Interviewer: Which surface of the target does this binder cover?

Designer: A mostly helical patch, with adjoining loops, on the neural hemoglobin of Cerebratulus lacteus. The structures and binding effects discussed here are computed predictions, not experimental measurements.

Interviewer: The target sequence is: VNWAAVVDDFYQELFKAHPEYQNKFGFKGVALGSLKGNAAYKTQAGKTVDYINAAIGGSADAAGLASRHKGRNVGSAEFHNAKACLAKACSAHGAPDLGHAIDDILSHL

The starting binder, an antibody Fv, is: VH: QITLKESGPTLVKPTQTLTLTCTVSGFSLTDYSVNWIRQPPGKALEWLGVIDLDDEKLYNAAFMSRLTITKDNSKNQVVLTMNNMDPVDTATYYCARRLGGIFISAFDYWGQGTLVTVSS VL: DIQMTQSPSSLSASVGDRVTITCKASQDIENELAWYQQKPGKAPKLLIYDASTRATGVPDRFSGSGYGTDFTFTISSLQPEDIATYFCQQGLDSPLTFGQGTKLEIK

Modelled complex:
């Protein structure tokens, strides 16, 4: 599975459905078509891919991720919305559904 | 012009409760979180905690039993309360604004700092 | 808690010199590292965040690099006004933690 491509589609879906999240992520005013070329985005997308691979391998730290996001004003509502967007991106790429990984994070919020 | 200013300076006696008020201007507490950070004389900075945009609190575990952070968005104020002060708590206390964006936990604007002295 | 260890604890350099300060995290913090300048009696000033991004208004002689546990802060050509203590801060996990600082003096 090309998880980098899945994650790019995930963020596209997320920011289309929730344009206000671009501000939360620090991408206010960056056109969605330009996002892939943005250096800060590339770094975050890479971290998201790393988390996905850890989750598939059974080594993801869901509690740590939840705590870091809570301190950054991202909680249950945002992860619920992210779950739907991730499911859509996974389906579009024929990739395994990662809803359980999001549920693990939510259980710590 | 973005500013943060801590109340004080303050002298407290051991066991007393410290209350500091950070008054902000030039931004809204609905848009940026304000954190409390202290610096004991000659030592590294210590992060104390934060109240976020949704009024959720996150405290350094070393202080969480004595620490309360509250805010009033309409007054542009963030308040630190720390119980049972001890001479080792003598430090300069800062309020600092977290840089926007969820990927960044750095502080772009700081208050001038306020000296808190704990002595009998 | 993630410990941040800086090297050196102090240094002296001449105007125009290239100055390098390092910061080591006790565990992987990805790129979640900031660098600050603090002059005596003043609040810290943010110079670098996300390991390598300069804050607004910061001169380009200040730069940072690194990922994971090993980070470097560089002043490419030291200026007289750069006399200060410099310190790093990890932003990955609570509690946020700071290095002990590096005092920089001009010869």
């Amino acid at each position: 599975v090309n998880w980098a491509a899945v994650v790019d589609d995930f963020y596209q879906e997320l920011f289309k459905a929730h344009p206000e999240y671009q501000n939360k992520f620090g991408f206010k005013g960056v056109a969605l078509g330009s996002l892939k070329g943005n250096a800060a985005y590339k770094t975050q997308a890479g971290k998201t891919v790393d988390y996905i691979n850890a989750a598939i391998g059974g080594s993801a730290d869901a509690a740590g991720l939840a705590s870091r996001h809570k301190g950054r004003n991202v909680g249950s509502a945002e992860f619920h919305n992210a779950k739907a967007c991730l499911a859509k991106a996974c389906s579009a790429h024929g990739a395994p559904d990662l809803g359980h990984a999001i549920d693990d994070i939510l259980s710590h919020l | 012009q973005i500013t943060l200013k801590e109340s004080g300076p303050t002298l407290v006696k051991p066991t007393q409760t410290l209350t500091l008020t950070c008054t902000v201007s030039g931004f809204s507490l609905t848009d940026y979180s304000v954190n409390w950070i202290r610096q004991p004389p000659g030592k590294a900075l210590e992060w104390l905690g934060v109240i976020d945009l949704d009024d959720e609190k996150l405290y350094n575990a070393a202080f969480m039993s004595r620490l309360t952070i509250t805010k009033d968005n309409s007054k542009n104020q963030v308040v630190l309360t720390m119980n049972n002060m001890d001479p080792v708590d003598t430090a300069t206390y800062y309020c600092a604004r977290r840089l926007g964006g969820i990927f960044i936990s750095a502080f772009d604007y700081w208050g001038q700092g306020t000296l808190v002295t704990v002595s009998s | 808690d993630i410990q941040m260890t800086q090297s050196p604890s102090s240094l002296s350099a001449s105007v125009g010199d290239r100055v390098t300060i390092t910061c080591k995290a006790s565990q992987d913090i990805e790129n979640e590292l900031a660098w600050y300048q603090q002059k005596p009696g003043k609040a810290p000033k943010l110079l670098i965040y996300d390991a390598s991004t300069r804050a607004t208004g910061v001169p380009d002689r200040f730069s940072g690099s690194g990922y994971g546990t090993d980070f470097t802060f560089t002043i490419s050509s030291l200026q007289p006004e750069d006399i200060a203590t410099y310190f790093c801060q990890q932003g990955l996990d609570s509690p946020l933690t700071f290095g002990q600082g590096t005092k920089l003096e001009i010869k």

HC and LC mark its heavy and light chains, and numbering is sequential along each chain. What does HC Asp54Gln/LC Gly91Trp do to binding?

Designer: Predicted binding is about unchanged. Neither the start nor this mutant can be placed reliably on the target, so there are no contacts to interpret. The start remains the current lead, the design each mutant is built from and compared with.

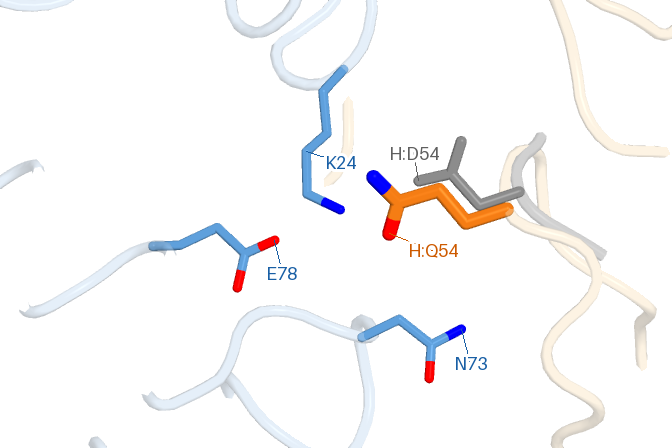
HC Asp54Gln near target Lys24, Asn73 and Glu78, with the old binder laid onto the new pose, the old side chain gray, the new one orange and target residues blue. Here and below, any dashes link polar atoms that lie close in one sampled model; the text counts only contacts that most of the models share.

Interviewer: Quick check on LC Glu32Gln: gain, loss, or wash?

Designer: A predicted loss. Glutamine keeps the size but removes the negative charge, which suggests the charge matters, although the pose is too uncertain to identify a partner.

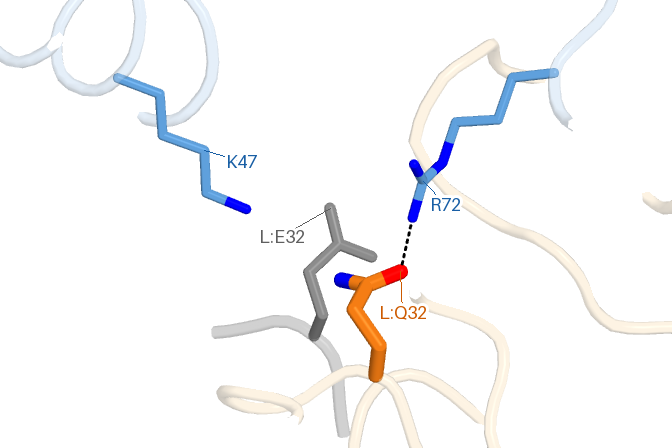
LC Glu32Gln with target Lys47 and Arg72.

Interviewer: What's the binding outcome of HC Ile102Gly/LC Glu30Asp?

Designer: A computed reduction. One mutation removes a hydrophobic side chain from CDR-H3, and the other shortens an acid in CDR-L1. Their effects can't be separated, and the pose stays unresolved.

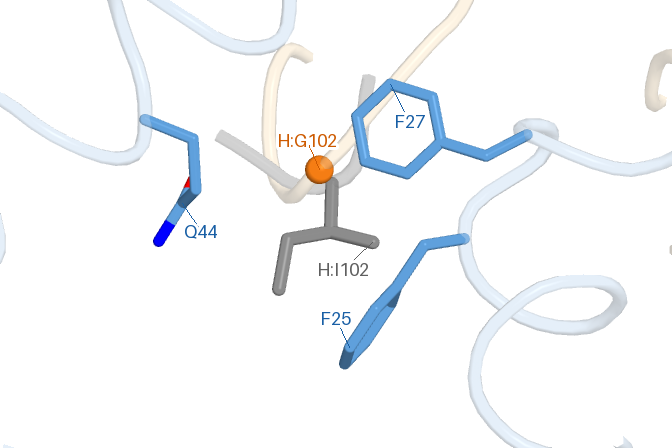
HC Ile102Gly near target Phe25, Phe27 and Gln44, with the old binder laid onto the new pose.

Interviewer: With HC Ile102Thr/Phe103Met, would the complex be more or less stable?

Designer: About equally stable, as modelled. CDR-H3 takes a small polar residue and trades a ring for a flexible chain, still without a dependable pose. Neither mutation is kept.

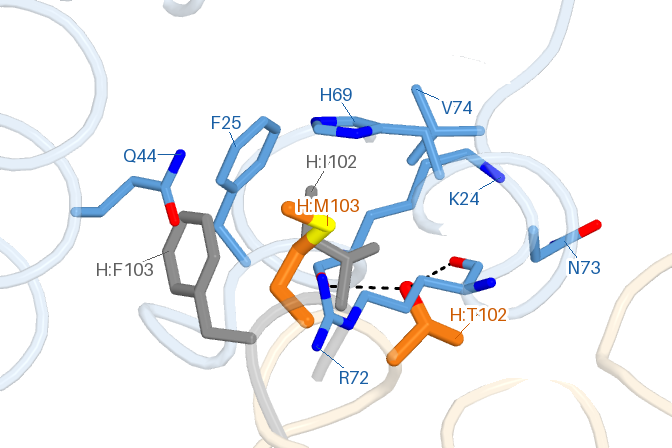
HC Ile102Thr/Phe103Met with target residues including Lys24, Phe25, Gln44 and Arg72.

Interviewer: What consequence does HC Arg98Gly have?

Designer: Binding is predicted to weaken. Glycine might loosen the base of CDR-H3, but there are no trustworthy contacts to support that inference.

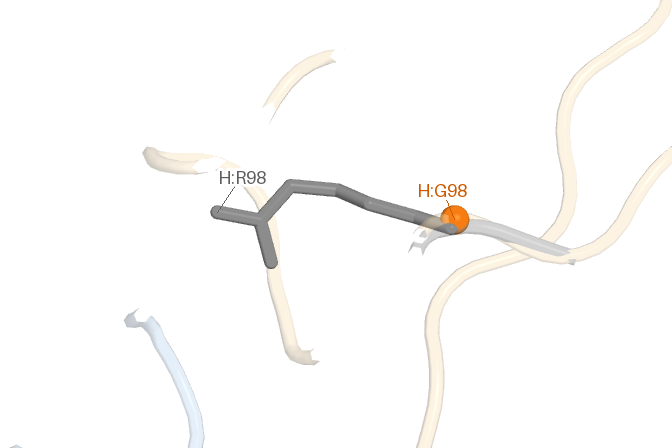
HC Arg98Gly, with the old binder laid onto the new pose and no target residue close enough to draw.

Interviewer: HC Ile102Tyr/LC Glu32Gln: gain, loss, or wash?

Designer: A loss in the prediction, again with uncertain placement. LC Glu32Gln is unfavorable alone, so the bulkier tyrosine isn't necessarily to blame.

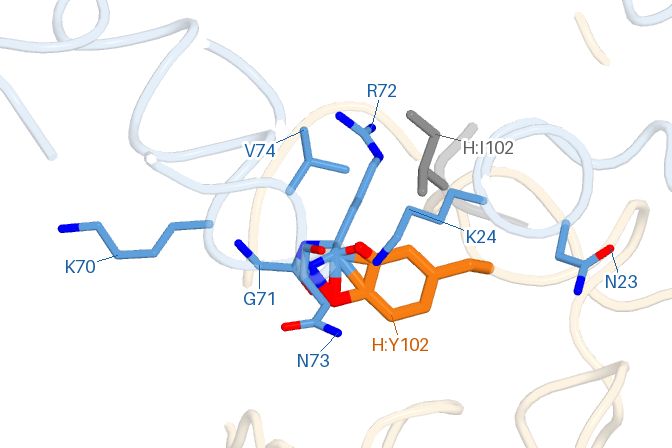
HC Ile102Tyr with target residues including Asn23, Lys24, Arg72 and Asn73.

Interviewer: What's the outcome of HC Leu53Pro?

Designer: No meaningful shift in expected binding. Proline restricts the backbone in CDR-H2, but no clear pose emerges. The start is still the current lead.

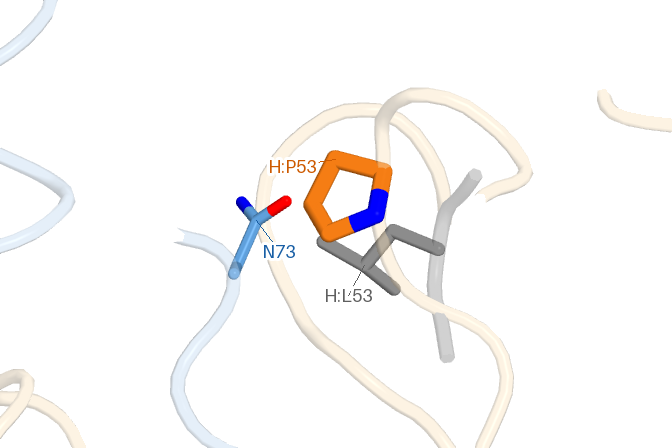
HC Leu53Pro with target Asn73.

Interviewer: If HC Phe103Leu went in, would the complex be more or less stable?

Designer: More stable, by prediction, and this becomes the current lead. The binder now has a credible pose, with this CDR-H3 leucine nestled against target Phe25, Phe27 and Gln44. A compact hydrophobic side chain plausibly fits beside those rings better than another bulky ring does.

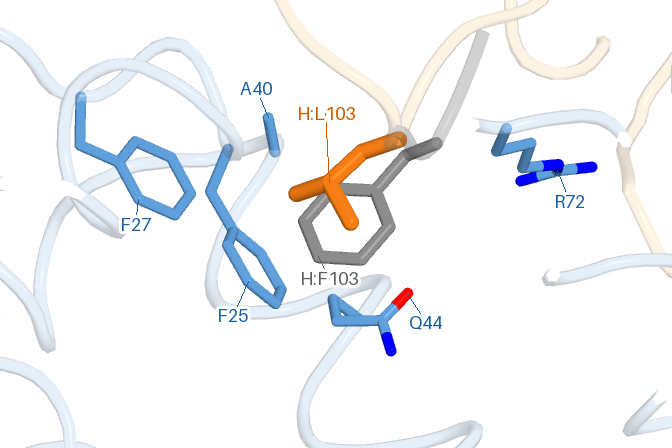
HC Phe103Leu with target Phe25, Phe27, Ala40, Gln44 and Arg72.

Interviewer: How does LC Leu92Glu affect binding?

Designer: Computed binding hardly changes, so the current lead stands. In CDR-L3, leucine rests against target Arg68. Glutamate keeps that contact, forms salt bridges with target Arg68 and Arg72, and hydrogen-bonds to Arg72 through its backbone. HC Arg98 also no longer sits near that like-charged Arg72. However, LC Asp93 loses its packing against target Arg68, which may offset the gains.

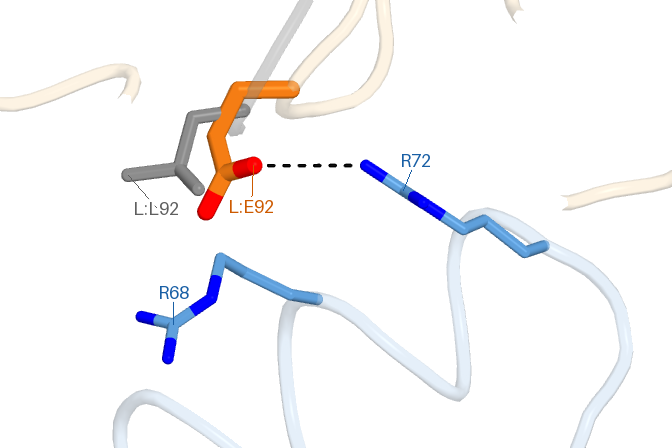
LC Leu92Glu with target Arg68 and Arg72.

Interviewer: Is HC Asp31Tyr a gain, a loss, or a wash?

Designer: A large predicted loss. The CDR-H1 aspartate only grazes target Asn23 and Lys28, yet with tyrosine the binder has no reliable pose. Added bulk or lost charge could be responsible, but such light contacts don't explain the size of the drop.

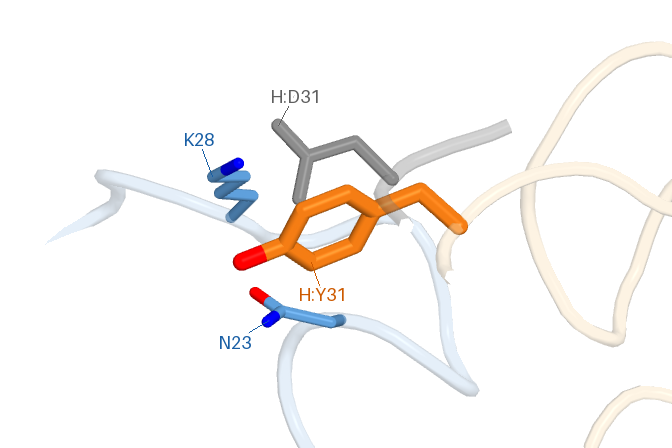
HC Asp31Tyr with target Asn23 and Lys28.

Interviewer: What's the binding outcome of LC Leu92Asp?

Designer: A modelled improvement, and it joins HC Phe103Leu in the current lead. Aspartate retains leucine's packing against target Arg68, adding a salt bridge to it and a backbone hydrogen bond to target Arg72. Since glutamate makes similar bonds without benefit, charge alone can't be the reason. The shorter acid may simply fit more easily.

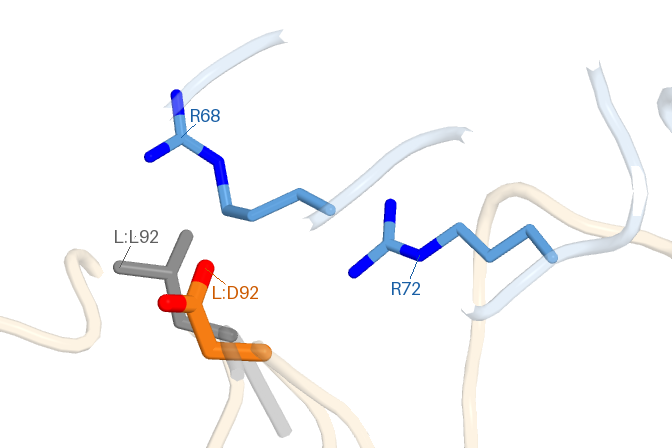
LC Leu92Asp with target Arg68 and Arg72.

Interviewer: Would LC Asp92Tyr make the complex more or less stable?

Designer: About equally stable in the model, so aspartate stays. Tyrosine replaces the salt bridge to target Arg68 with a hydrogen bond, preserving the packing and the backbone bond to target Arg72. Elsewhere, HC Asp31 loses its packing and salt bridge with target Lys28, and HC Asp54 takes over from HC Asp52 in bonding to target Asn73. Apparently LC position 92 can do without a charge.

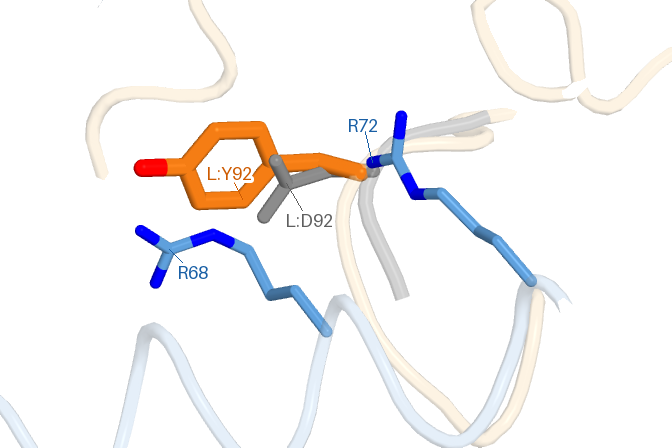
LC Asp92Tyr with target Arg68 and Arg72.

Interviewer: What consequence does HC Glu56Tyr/Ser105Leu have?

Designer: Predicted binding becomes stronger, and both mutations enter the current lead. In CDR-H2, tyrosine lies against target Asn73 as glutamate does, and adds a hydrogen bond to the backbone of target Lys70. In CDR-H3, leucine presses against target Arg72, which serine only brushes.

Meanwhile, HC Asp54 trades a salt bridge with target Lys24 for a hydrogen bond to target Asn73, and HC Arg98 is no longer close to the positive charge of target Arg72. Tyrosine's reach and leucine's nonpolar surface could both help, but neither can be credited separately.

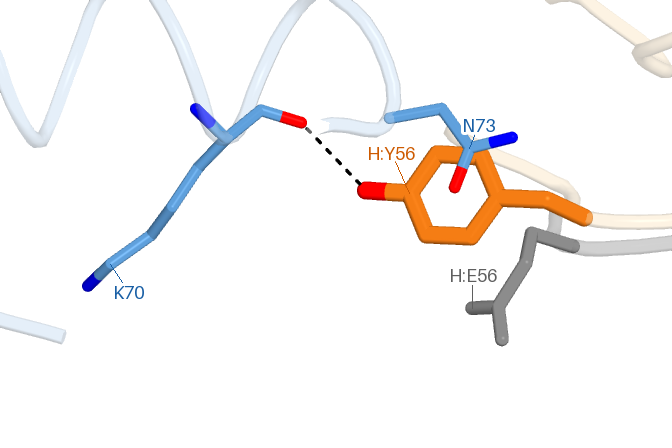
HC Glu56Tyr with target Lys70 and Asn73.

Interviewer: Quick check on HC Gly101Arg: gain, loss, or wash?

Designer: A computed wash, so it isn't carried forward. The CDR-H3 glycine skims target Lys24, Phe25 and Gly26, whereas arginine lies along Lys24 and Gly26 and hydrogen-bonds to target Asn23. HC Ile102 gains contact with target Val74, but HC Asp31 loses its salt bridge to target Lys28. These changes may cancel.

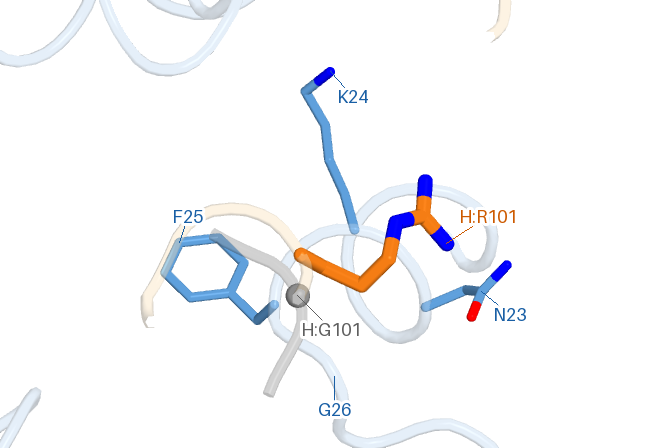
HC Gly101Arg with target Asn23, Lys24, Phe25 and Gly26.

Interviewer: What's the outcome of LC Asp93Thr?

Designer: No meaningful shift is predicted, and aspartate stays. This CDR-L3 residue hydrogen-bonds to target Ser67 and sits against both Ser67 and Arg68, while threonine scarcely reaches either. Those contacts seem to contribute little.

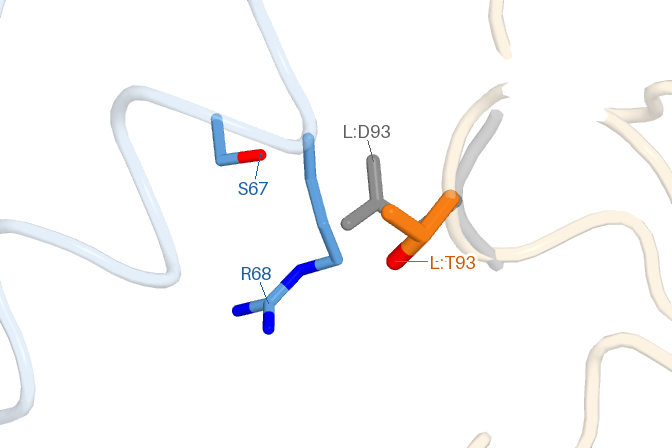
LC Asp93Thr with target Ser67 and Arg68.

Interviewer: With HC Leu103Met, would the complex be more or less stable?

Designer: Less stable, as modelled. Both side chains contact target Phe25, Phe27, Ala40 and Gln44, so the local contacts don't explain it. Leucine's branched shape may suit the site better than flexible methionine, and LC Glu30 also loses its packing against target Lys47.

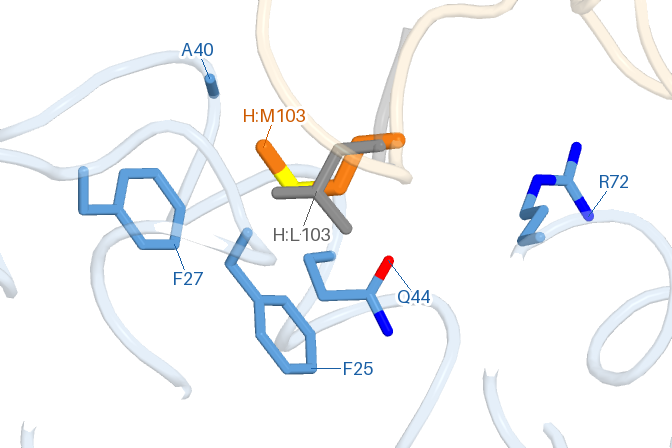
HC Leu103Met with target Phe25, Phe27, Ala40, Gln44 and Arg72.

Interviewer: Which design comes out best overall?

Designer: The one carrying HC Glu56Tyr/Phe103Leu/Ser105Leu and LC Leu92Asp. It is predicted to bind far better than the start, with moderate confidence in the modelled interface. Its sequence is: VH: QITLKESGPTLVKPTQTLTLTCTVSGFSLTDYSVNWIRQPPGKALEWLGVIDLDDYKLYNAAFMSRLTITKDNSKNQVVLTMNNMDPVDTATYYCARRLGGILILAFDYWGQGTLVTVSS VL: DIQMTQSPSSLSASVGDRVTITCKASQDIENELAWYQQKPGKAPKLLIYDASTRATGVPDRFSGSGYGTDFTFTISSLQPEDIATYFCQQGDDSPLTFGQGTKLEIK

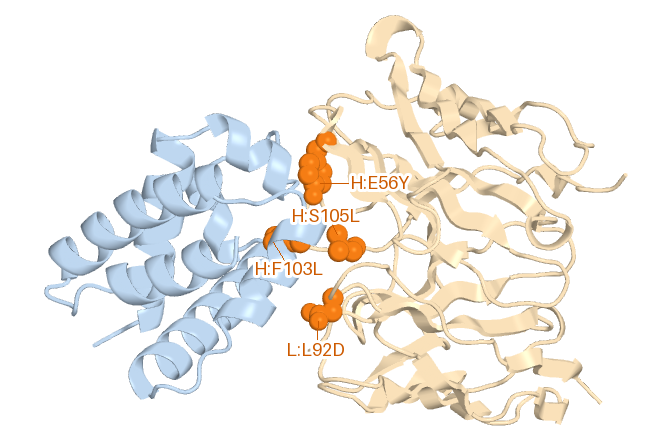
The whole final complex, with the target pale blue, the binder pale orange and side chains that differ from the start as orange spheres.

Interviewer: What does this target want from a binder?

Designer: The predictions favor a compact, branched hydrophobic residue at HC 103, against target Phe25 and Phe27, with acids facing the surrounding positive charges. LC Glu30 and Glu32 pair with target Lys47, LC Glu32 also with target Arg72, and HC Asp31 with target Lys28. At LC 92, beside target Arg68, aspartate and tyrosine serve about equally.

They also favor enclosing target Arg72, with packing from HC Ile102 and Leu105 and backbone hydrogen bonds from HC Ile102, LC Gly91 and LC Asp92. HC Tyr56, supported only together with HC Leu105, reaches the backbone of target Lys70, while HC Asp52 and Asp54 hydrogen-bond to target Asn73.

They disfavor phenylalanine or methionine at HC 103, glycine at HC 98, glutamine at LC 32 and especially tyrosine at HC 31.